Interviewer: What is the target?

Designer: A phage-associated CI-like repressor from Streptococcus, possibly just one domain of it. The site spans helices and adjoining loops, mixing charged side chains with leucines and a tyrosine.

Interviewer: Here is the target sequence: MPIENKDIFSKNLKYYMDKKGVDRNQLCSDLDLKYTTVRDWIKGITYPRIGKIELLANYFGINKSDLIEEKSTIPSATPKTVSNDVLRLDRDLPQKLDTVRKYASR

And the starting nanobody: QVQLVESGGGLVQAGGSLRLSCAASGSIDSNYMMGWYRQAPGKQRELVAAINSRGKAYYADSVKGRFTLSRDNAKNTVYLQMNSLKPEDTAVYYCNVDDDEEYWGQGTQVTVSS

The two are predicted to dock like this:
């Protein structure tokens, strides 16, 4: 079974850090977190305890579900045309976004 | 290794005030968040307020402007001044110290009657 909770949290944490414009050092300073703790969260190695989840949700101004639940996988529908060079290989890769059903958890 | 002693809960009428305190003892790092969480029957535990070792406090939106969290680092103690209390503030309030491990108090009941 993939480690869904750790990976989901890692992706969401990075997203909200980017959105708020804070890096690891600022997050550690603001919330008295150790750098290795945040590093391990970002790398998907560990999962925070409930108190940390609540604290982070408050810090980002979001609900805790925004940190722990998988976000919608509907990408921005079309690439912007601003970076045509970057898109020379771009065909959107439509493969398997329907894997929303992850694996059967057996 | 960390023990938390909570005090100050009780019964109060709506519009009233209470002050909670929580003293931490034992072996803890000097750089740690302290704070208060609450849980009402049938609801999930939620953050009320937390304060870092440098005195920066963070509040749930539902309590901003009414509650004030302060910290005395020499005593490893936090104080939650709760003003303008409402019936929806009724809950068990848990002190929390968050270092490498999470430490929780036993909880103190706050009941706000209308």

How should we read the results?

Designer: Structures and binding effects alike are predictions from evaluating modelled interfaces, not measurements. Numbering is sequential along each chain, with no antibody scheme. All mutations are in the binder, and each trial is compared with the parent sequence, the best so far.

Interviewer: The first trial is A50→Y in CDR2 with D99→F in CDR3.

Designer: It underperforms badly in silico, with no reliable pose. A50 only grazes target L55, and D99 target K34 and K52. Either large ring might crowd the interface.

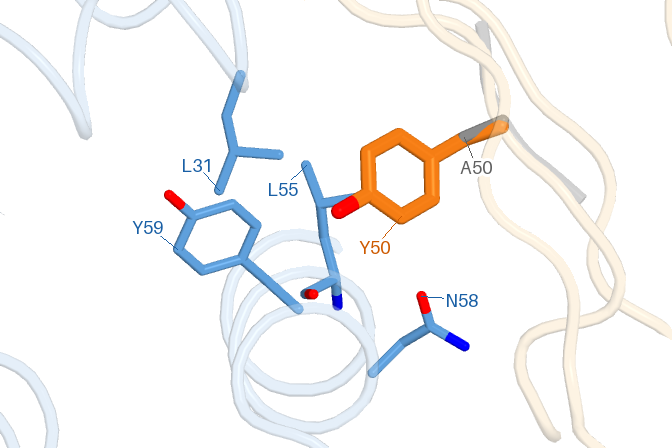
A50→Y overlaid on the parent pose near target L31, L55, N58 and Y59, with the old side chain gray, the new orange and target residues blue. The close-ups each come from a single predicted structure, whose polar contacts are dashed; the description keeps to bonds found in a majority of the models.

Interviewer: What about N31→K in CDR1 with D98→E?

Designer: That also underperforms heavily in silico. N31 skims target D32, while D98 forms a salt bridge with target K52. Glutamate keeps the charge but adds length, which may fit poorly; without a dependable pose, neither mutation can be singled out.

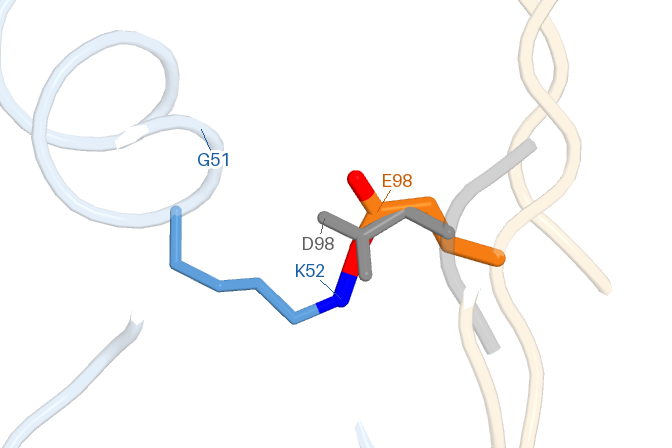
D98→E beside target G51 and K52.

Interviewer: And S53→K with D98→S?

Designer: In silico, it underperforms by far. CDR2's S53 hydrogen-bonds to target D32 through both backbone and side chain. Lysine could complement that acid but may be too long here, and serine 98 cannot form a salt bridge. No clear pose emerges.

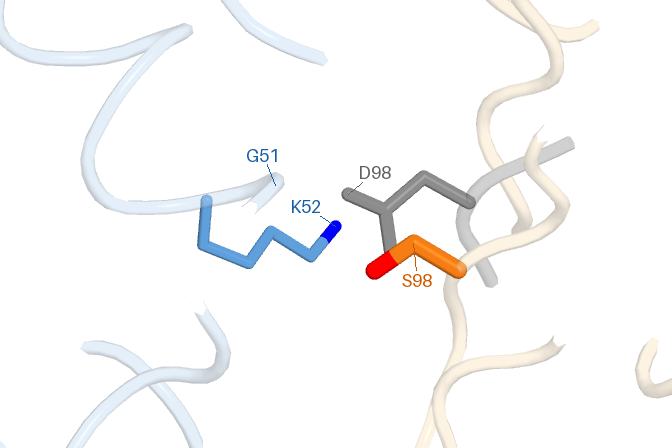
D98→S beside target G51 and K52.

Interviewer: Next, M33→Y in CDR1 with E102→T in CDR3.

Designer: It underperforms in silico. Originally, M33 rests against target L31, D32 and L55, and E102 meets target R49 and the G51 backbone. The binder now docks differently: Y33 contacts target D23, R24 and Y35, while T102 brushes target R39 and K43. Flexible methionine may suit the original leucine patch better.

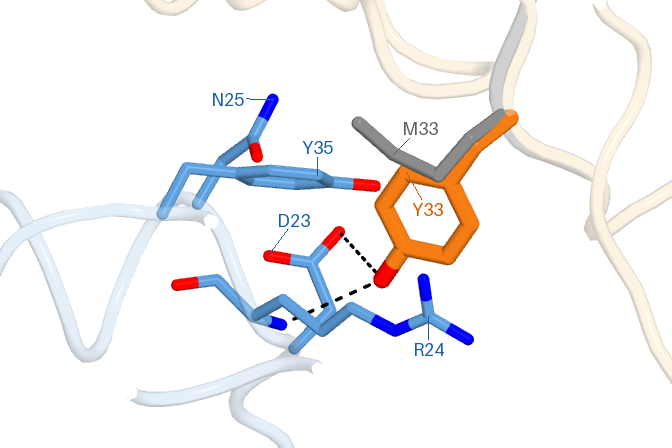
M33→Y near target D23, R24, N25 and Y35, with the old binder overlaid on the new pose.

Interviewer: How does D29→S do alone?

Designer: The variant underperforms in silico. Serine removes CDR1's salt bridge to target K34, and the pose becomes uncertain, suggesting that this charge pair helps position the starting binder.

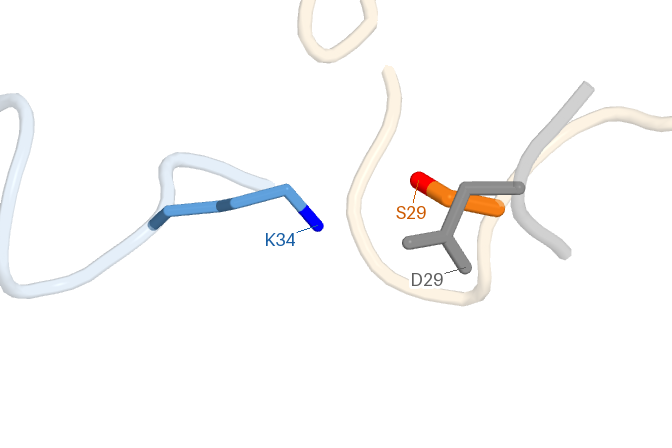
D29→S overlaid on the parent pose near target K34.

Interviewer: R54→I with D99→K?

Designer: A large drop: it underperforms in silico and lacks a convincing pose. CDR2's R54 hydrogen-bonds to the side chain and backbone of target S29, which isoleucine's side chain cannot do. The lysine's share of the loss is unknown.

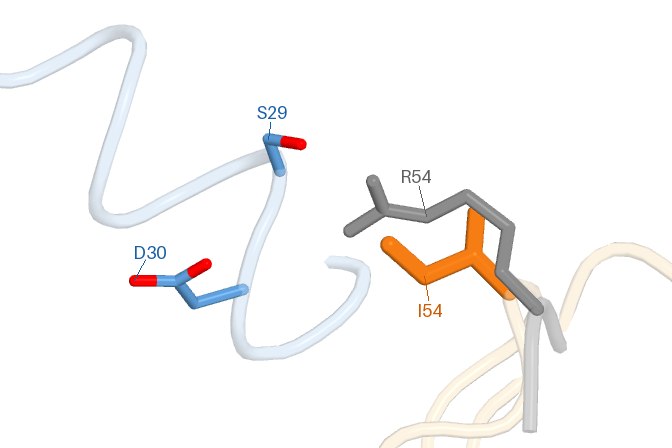
R54→I overlaid on the parent pose near target S29 and D30.

Interviewer: Y59→F with D99→R?

Designer: This outperforms the parent sequence in silico and replaces it. In CDR2, F59 retains the backbone hydrogen bond to target N58. Where D99 made only glancing contact, R99 lies against target K34 and hydrogen-bonds to the target's D32 backbone. Arginine's reach and hydrogen-bond donors plausibly help, though the mutations come together. Binder E102 loses its bond to target G51.

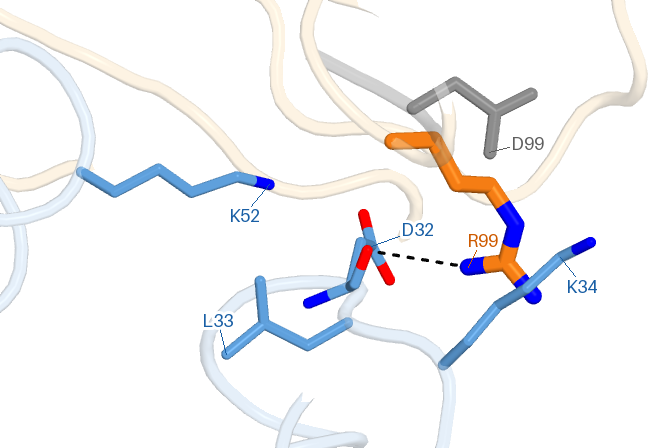
D99→R near target D32, L33, K34 and K52, with the old binder overlaid on the new pose.

Interviewer: Then R54→Y with D98→E?

Designer: It underperforms severely in silico, without a trustworthy pose. Tyrosine may be unable to copy arginine's bonds to target S29, and glutamate again lengthens the side chain facing target K52. Either could be responsible.

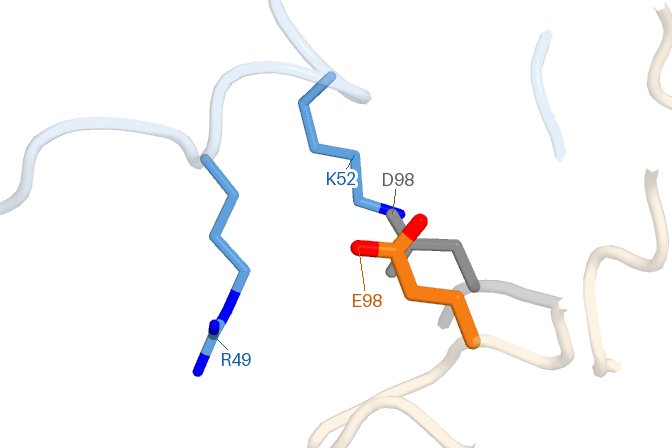
D98→E beside target R49 and K52.

Interviewer: R99→Q with E102→D?

Designer: The pair underperforms sharply in silico, and docking is unresolved. Both side chains get shorter, so they may fall short of their partners: target D32 and K34 for R99, and target R49, which forms a salt bridge with E102.

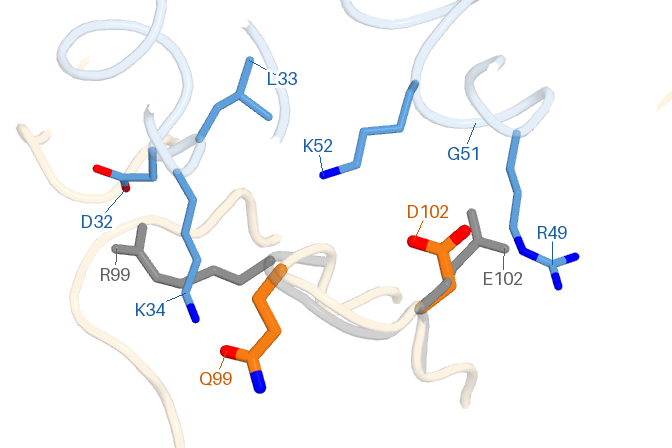
R99→Q and E102→D overlaid on the parent pose near target D32, L33, K34, R49, G51 and K52.

Interviewer: Y58→R with F59→Y?

Designer: It roughly ties in silico, so the parent sequence stays. Binder Y58 sits against target L31 and Y59 and bonds to the target's D30 backbone. R58 instead meets target G21 in a different pose, where binder Y59 has no stable contact. The tie therefore says little about arginine at the original site.

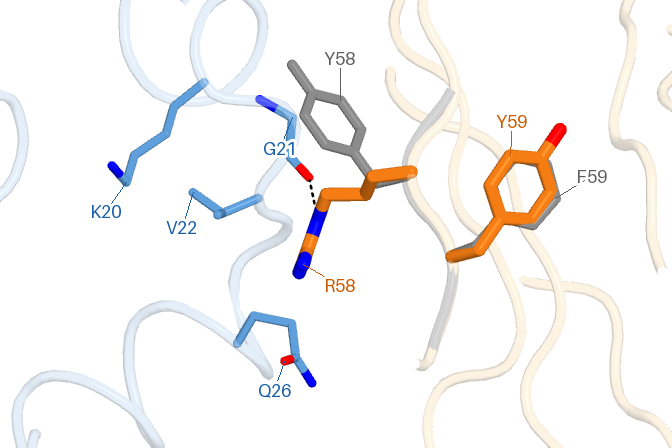
Y58→R and F59→Y near target K20, G21, V22 and Q26, with the old binder overlaid on the new pose.

Interviewer: Y32→W in CDR1 with S53→G?

Designer: In silico this underperforms by a wide margin, yielding no reliable pose. Tryptophan adds bulk where binder Y32 just brushes target D32, and glycine removes the hydroxyl bonding to that same acid. Both could disturb it.

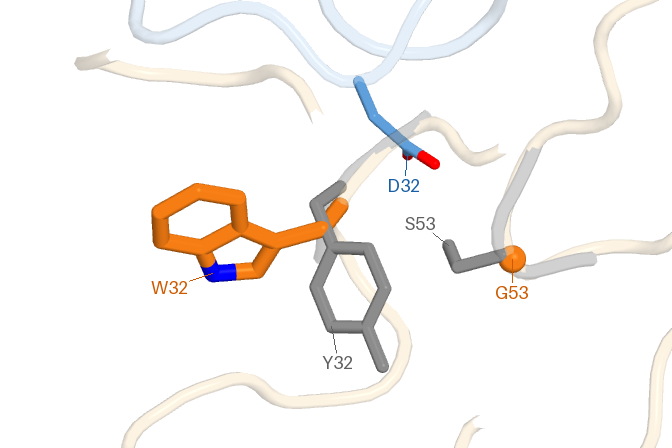
Y32→W and S53→G overlaid on the parent pose near target D32.

Interviewer: Y32→G with Y58→F?

Designer: It underperforms in silico. G32 still grazes target D32. F58 stays against target L31 and Y59 but loses the hydrogen bond to target D30, and binder R99 loses contact with target K34. The missing hydroxyl may matter, as may glycine's flexibility.

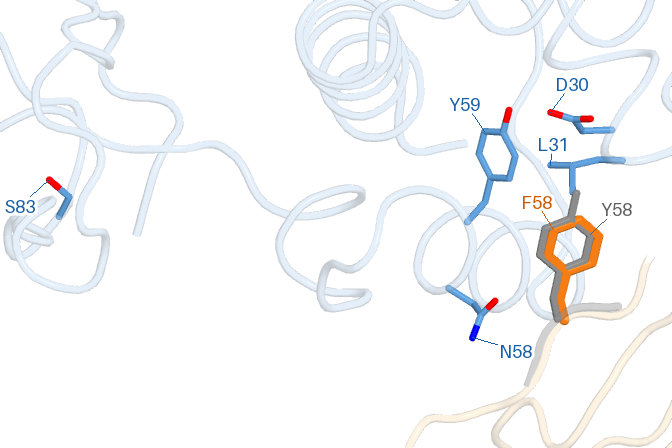
Y58→F near target D30, L31, N58, Y59 and S83.

Interviewer: A50→S with R54→G?

Designer: That underperforms greatly in silico, with no settled pose. Serine adds polarity beside target L55, while glycine removes the side chain reaching target S29. Every R54 replacement so far fares poorly, but always alongside another mutation.

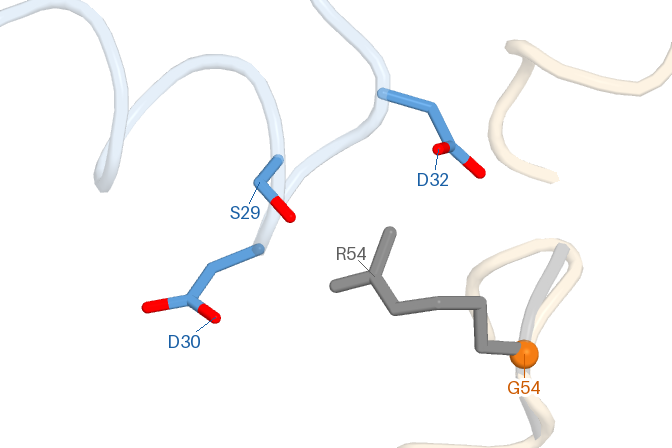
R54→G overlaid on the parent pose near target S29, D30 and D32.

Interviewer: M33→R with Y58→V?

Designer: Again the variant underperforms heavily in silico and docks unconvincingly. Both original residues cover target L31. Arginine brings charge to a hydrophobic patch and valine lacks the ring and hydroxyl, so that cover probably suffers.

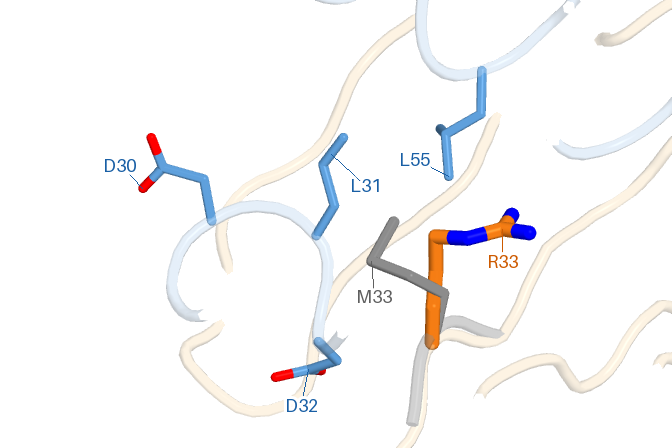
M33→R overlaid on the parent pose near target D30, L31, D32 and L55.

Interviewer: N31→S with F59→Y?

Designer: It comes out about level in silico, and the parent sequence stands. S31 skims target D32 as asparagine does, and the bond to target N58 persists, since it uses the binder's backbone. Although R99 loses contact with target K34, both positions seem tolerant.

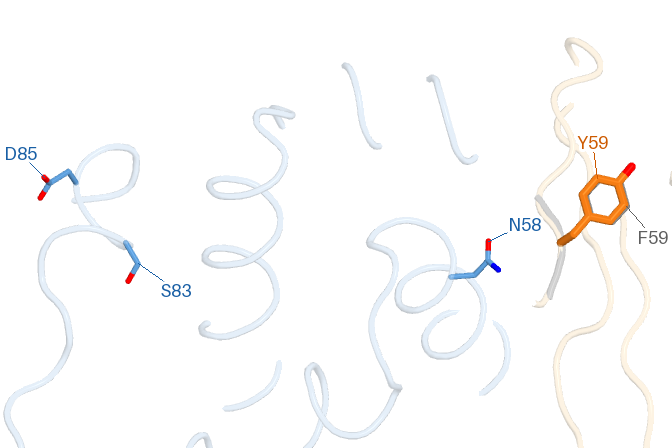
F59→Y near target N58, S83 and D85.

Interviewer: What about D98→T alone?

Designer: It outperforms in silico and becomes the parent sequence. Threonine trades the salt bridge with target K52 for a hydrogen bond while staying against it, and binder R99 gains a backbone bond to that lysine. Charge at 98 thus appears dispensable, and the loop may settle better.

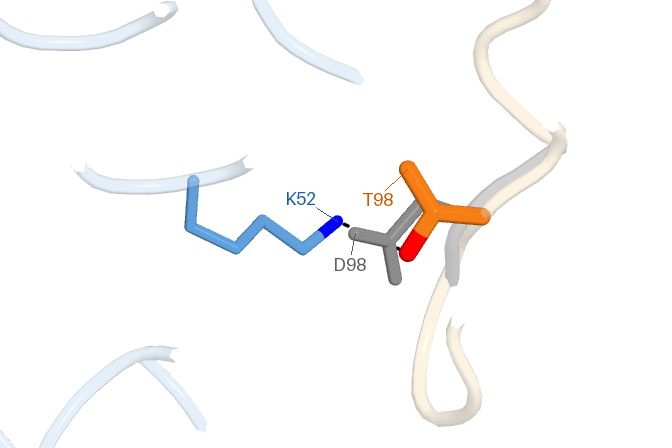
D98→T beside target K52.

Interviewer: F59→Y with R99→D?

Designer: Together they underperform in silico. Binder Y59 keeps the bond to target N58. D99 keeps the backbone bond to target K52 but loses arginine's contacts with target D32 and K34, and binder K56 loses its salt bridge to target D30. New links from binder E101 to target R49 and binder E102 to target K52 apparently don't compensate. Since F59→Y looks tolerated, losing arginine is the likelier cause.

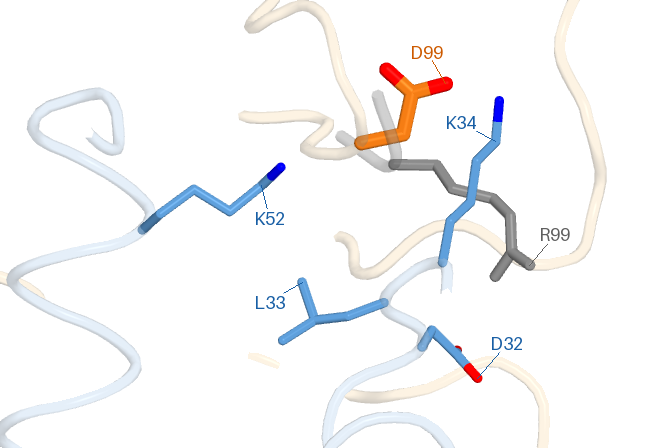
R99→D near target D32, L33, K34 and K52.

Interviewer: Y58→Q by itself?

Designer: It underperforms drastically in silico. Glutamine contacts target L55 and bonds to its backbone, abandoning target D30, L31 and Y59. This single mutation suggests that hydrogen bonding alone cannot replace tyrosine's broad ring here.

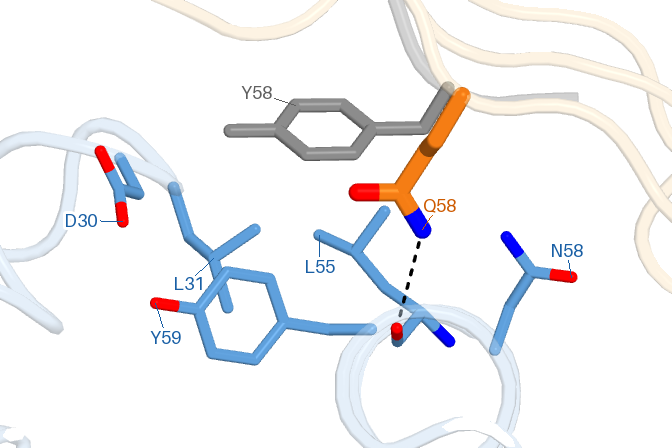
Y58→Q near target D30, L31, L55, N58 and Y59.

Interviewer: N31→S with T98→G?

Designer: This outperforms the parent sequence in silico and is carried forward. S31 still only skims target D32. G98 bonds to target K52 through its backbone, and binder R99 gains packing against target D32 and L33. Glycine may let CDR3 nestle closer, though its effect isn't isolated.

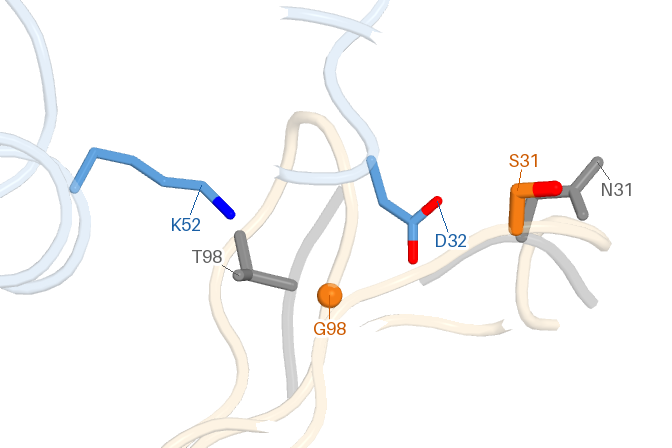
T98→G and N31→S near target D32 and K52.

Interviewer: Which design is best overall?

Designer: That last one, with N31→S, Y59→F, D98→G and D99→R. It far outperforms the start in silico, with a confidently predicted interface.

Final sequence: QVQLVESGGGLVQAGGSLRLSCAASGSIDSSYMMGWYRQAPGKQRELVAAINSRGKAYFADSVKGRFTLSRDNAKNTVYLQMNSLKPEDTAVYYCNVGRDEEYWGQGTQVTVSS

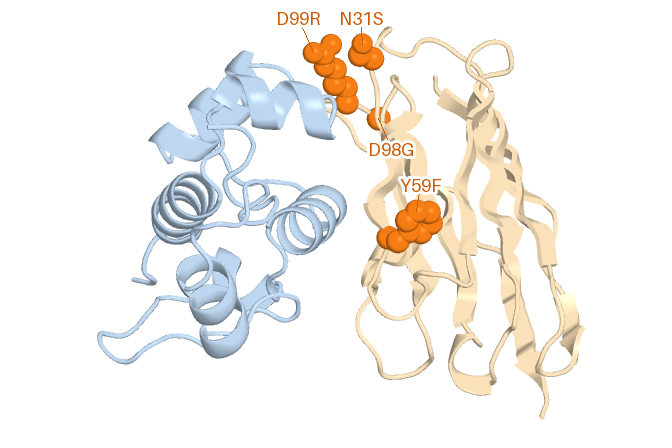
The final complex, with the target pale blue, the binder pale orange and side chains differing from the start as orange spheres.

Interviewer: So what does this target want from a binder?

Designer: The predictions favor covering target L31 with binder M33 and Y58, flexible hydrophobic and aromatic side chains, while CDR2's N52, S53, R54 and K56 supply polar contacts to target S29, D30 and D32. In CDR3, they favor arginine at 99, acids at 100 and 102 facing target K34 and R49, and glycine or threonine at 98, although serine there fares poorly in a double mutation. Framework Y37, Q44, L47 and W104 extend the modelled interface, but remain untested.

Binder positions 31 and 59 seem more forgiving. The predictions argue most directly against glutamine at 58 and, in the starting design, losing the acid at 29. From paired mutations, they also caution against replacing M33, S53 or R54, or shortening R99 or E102.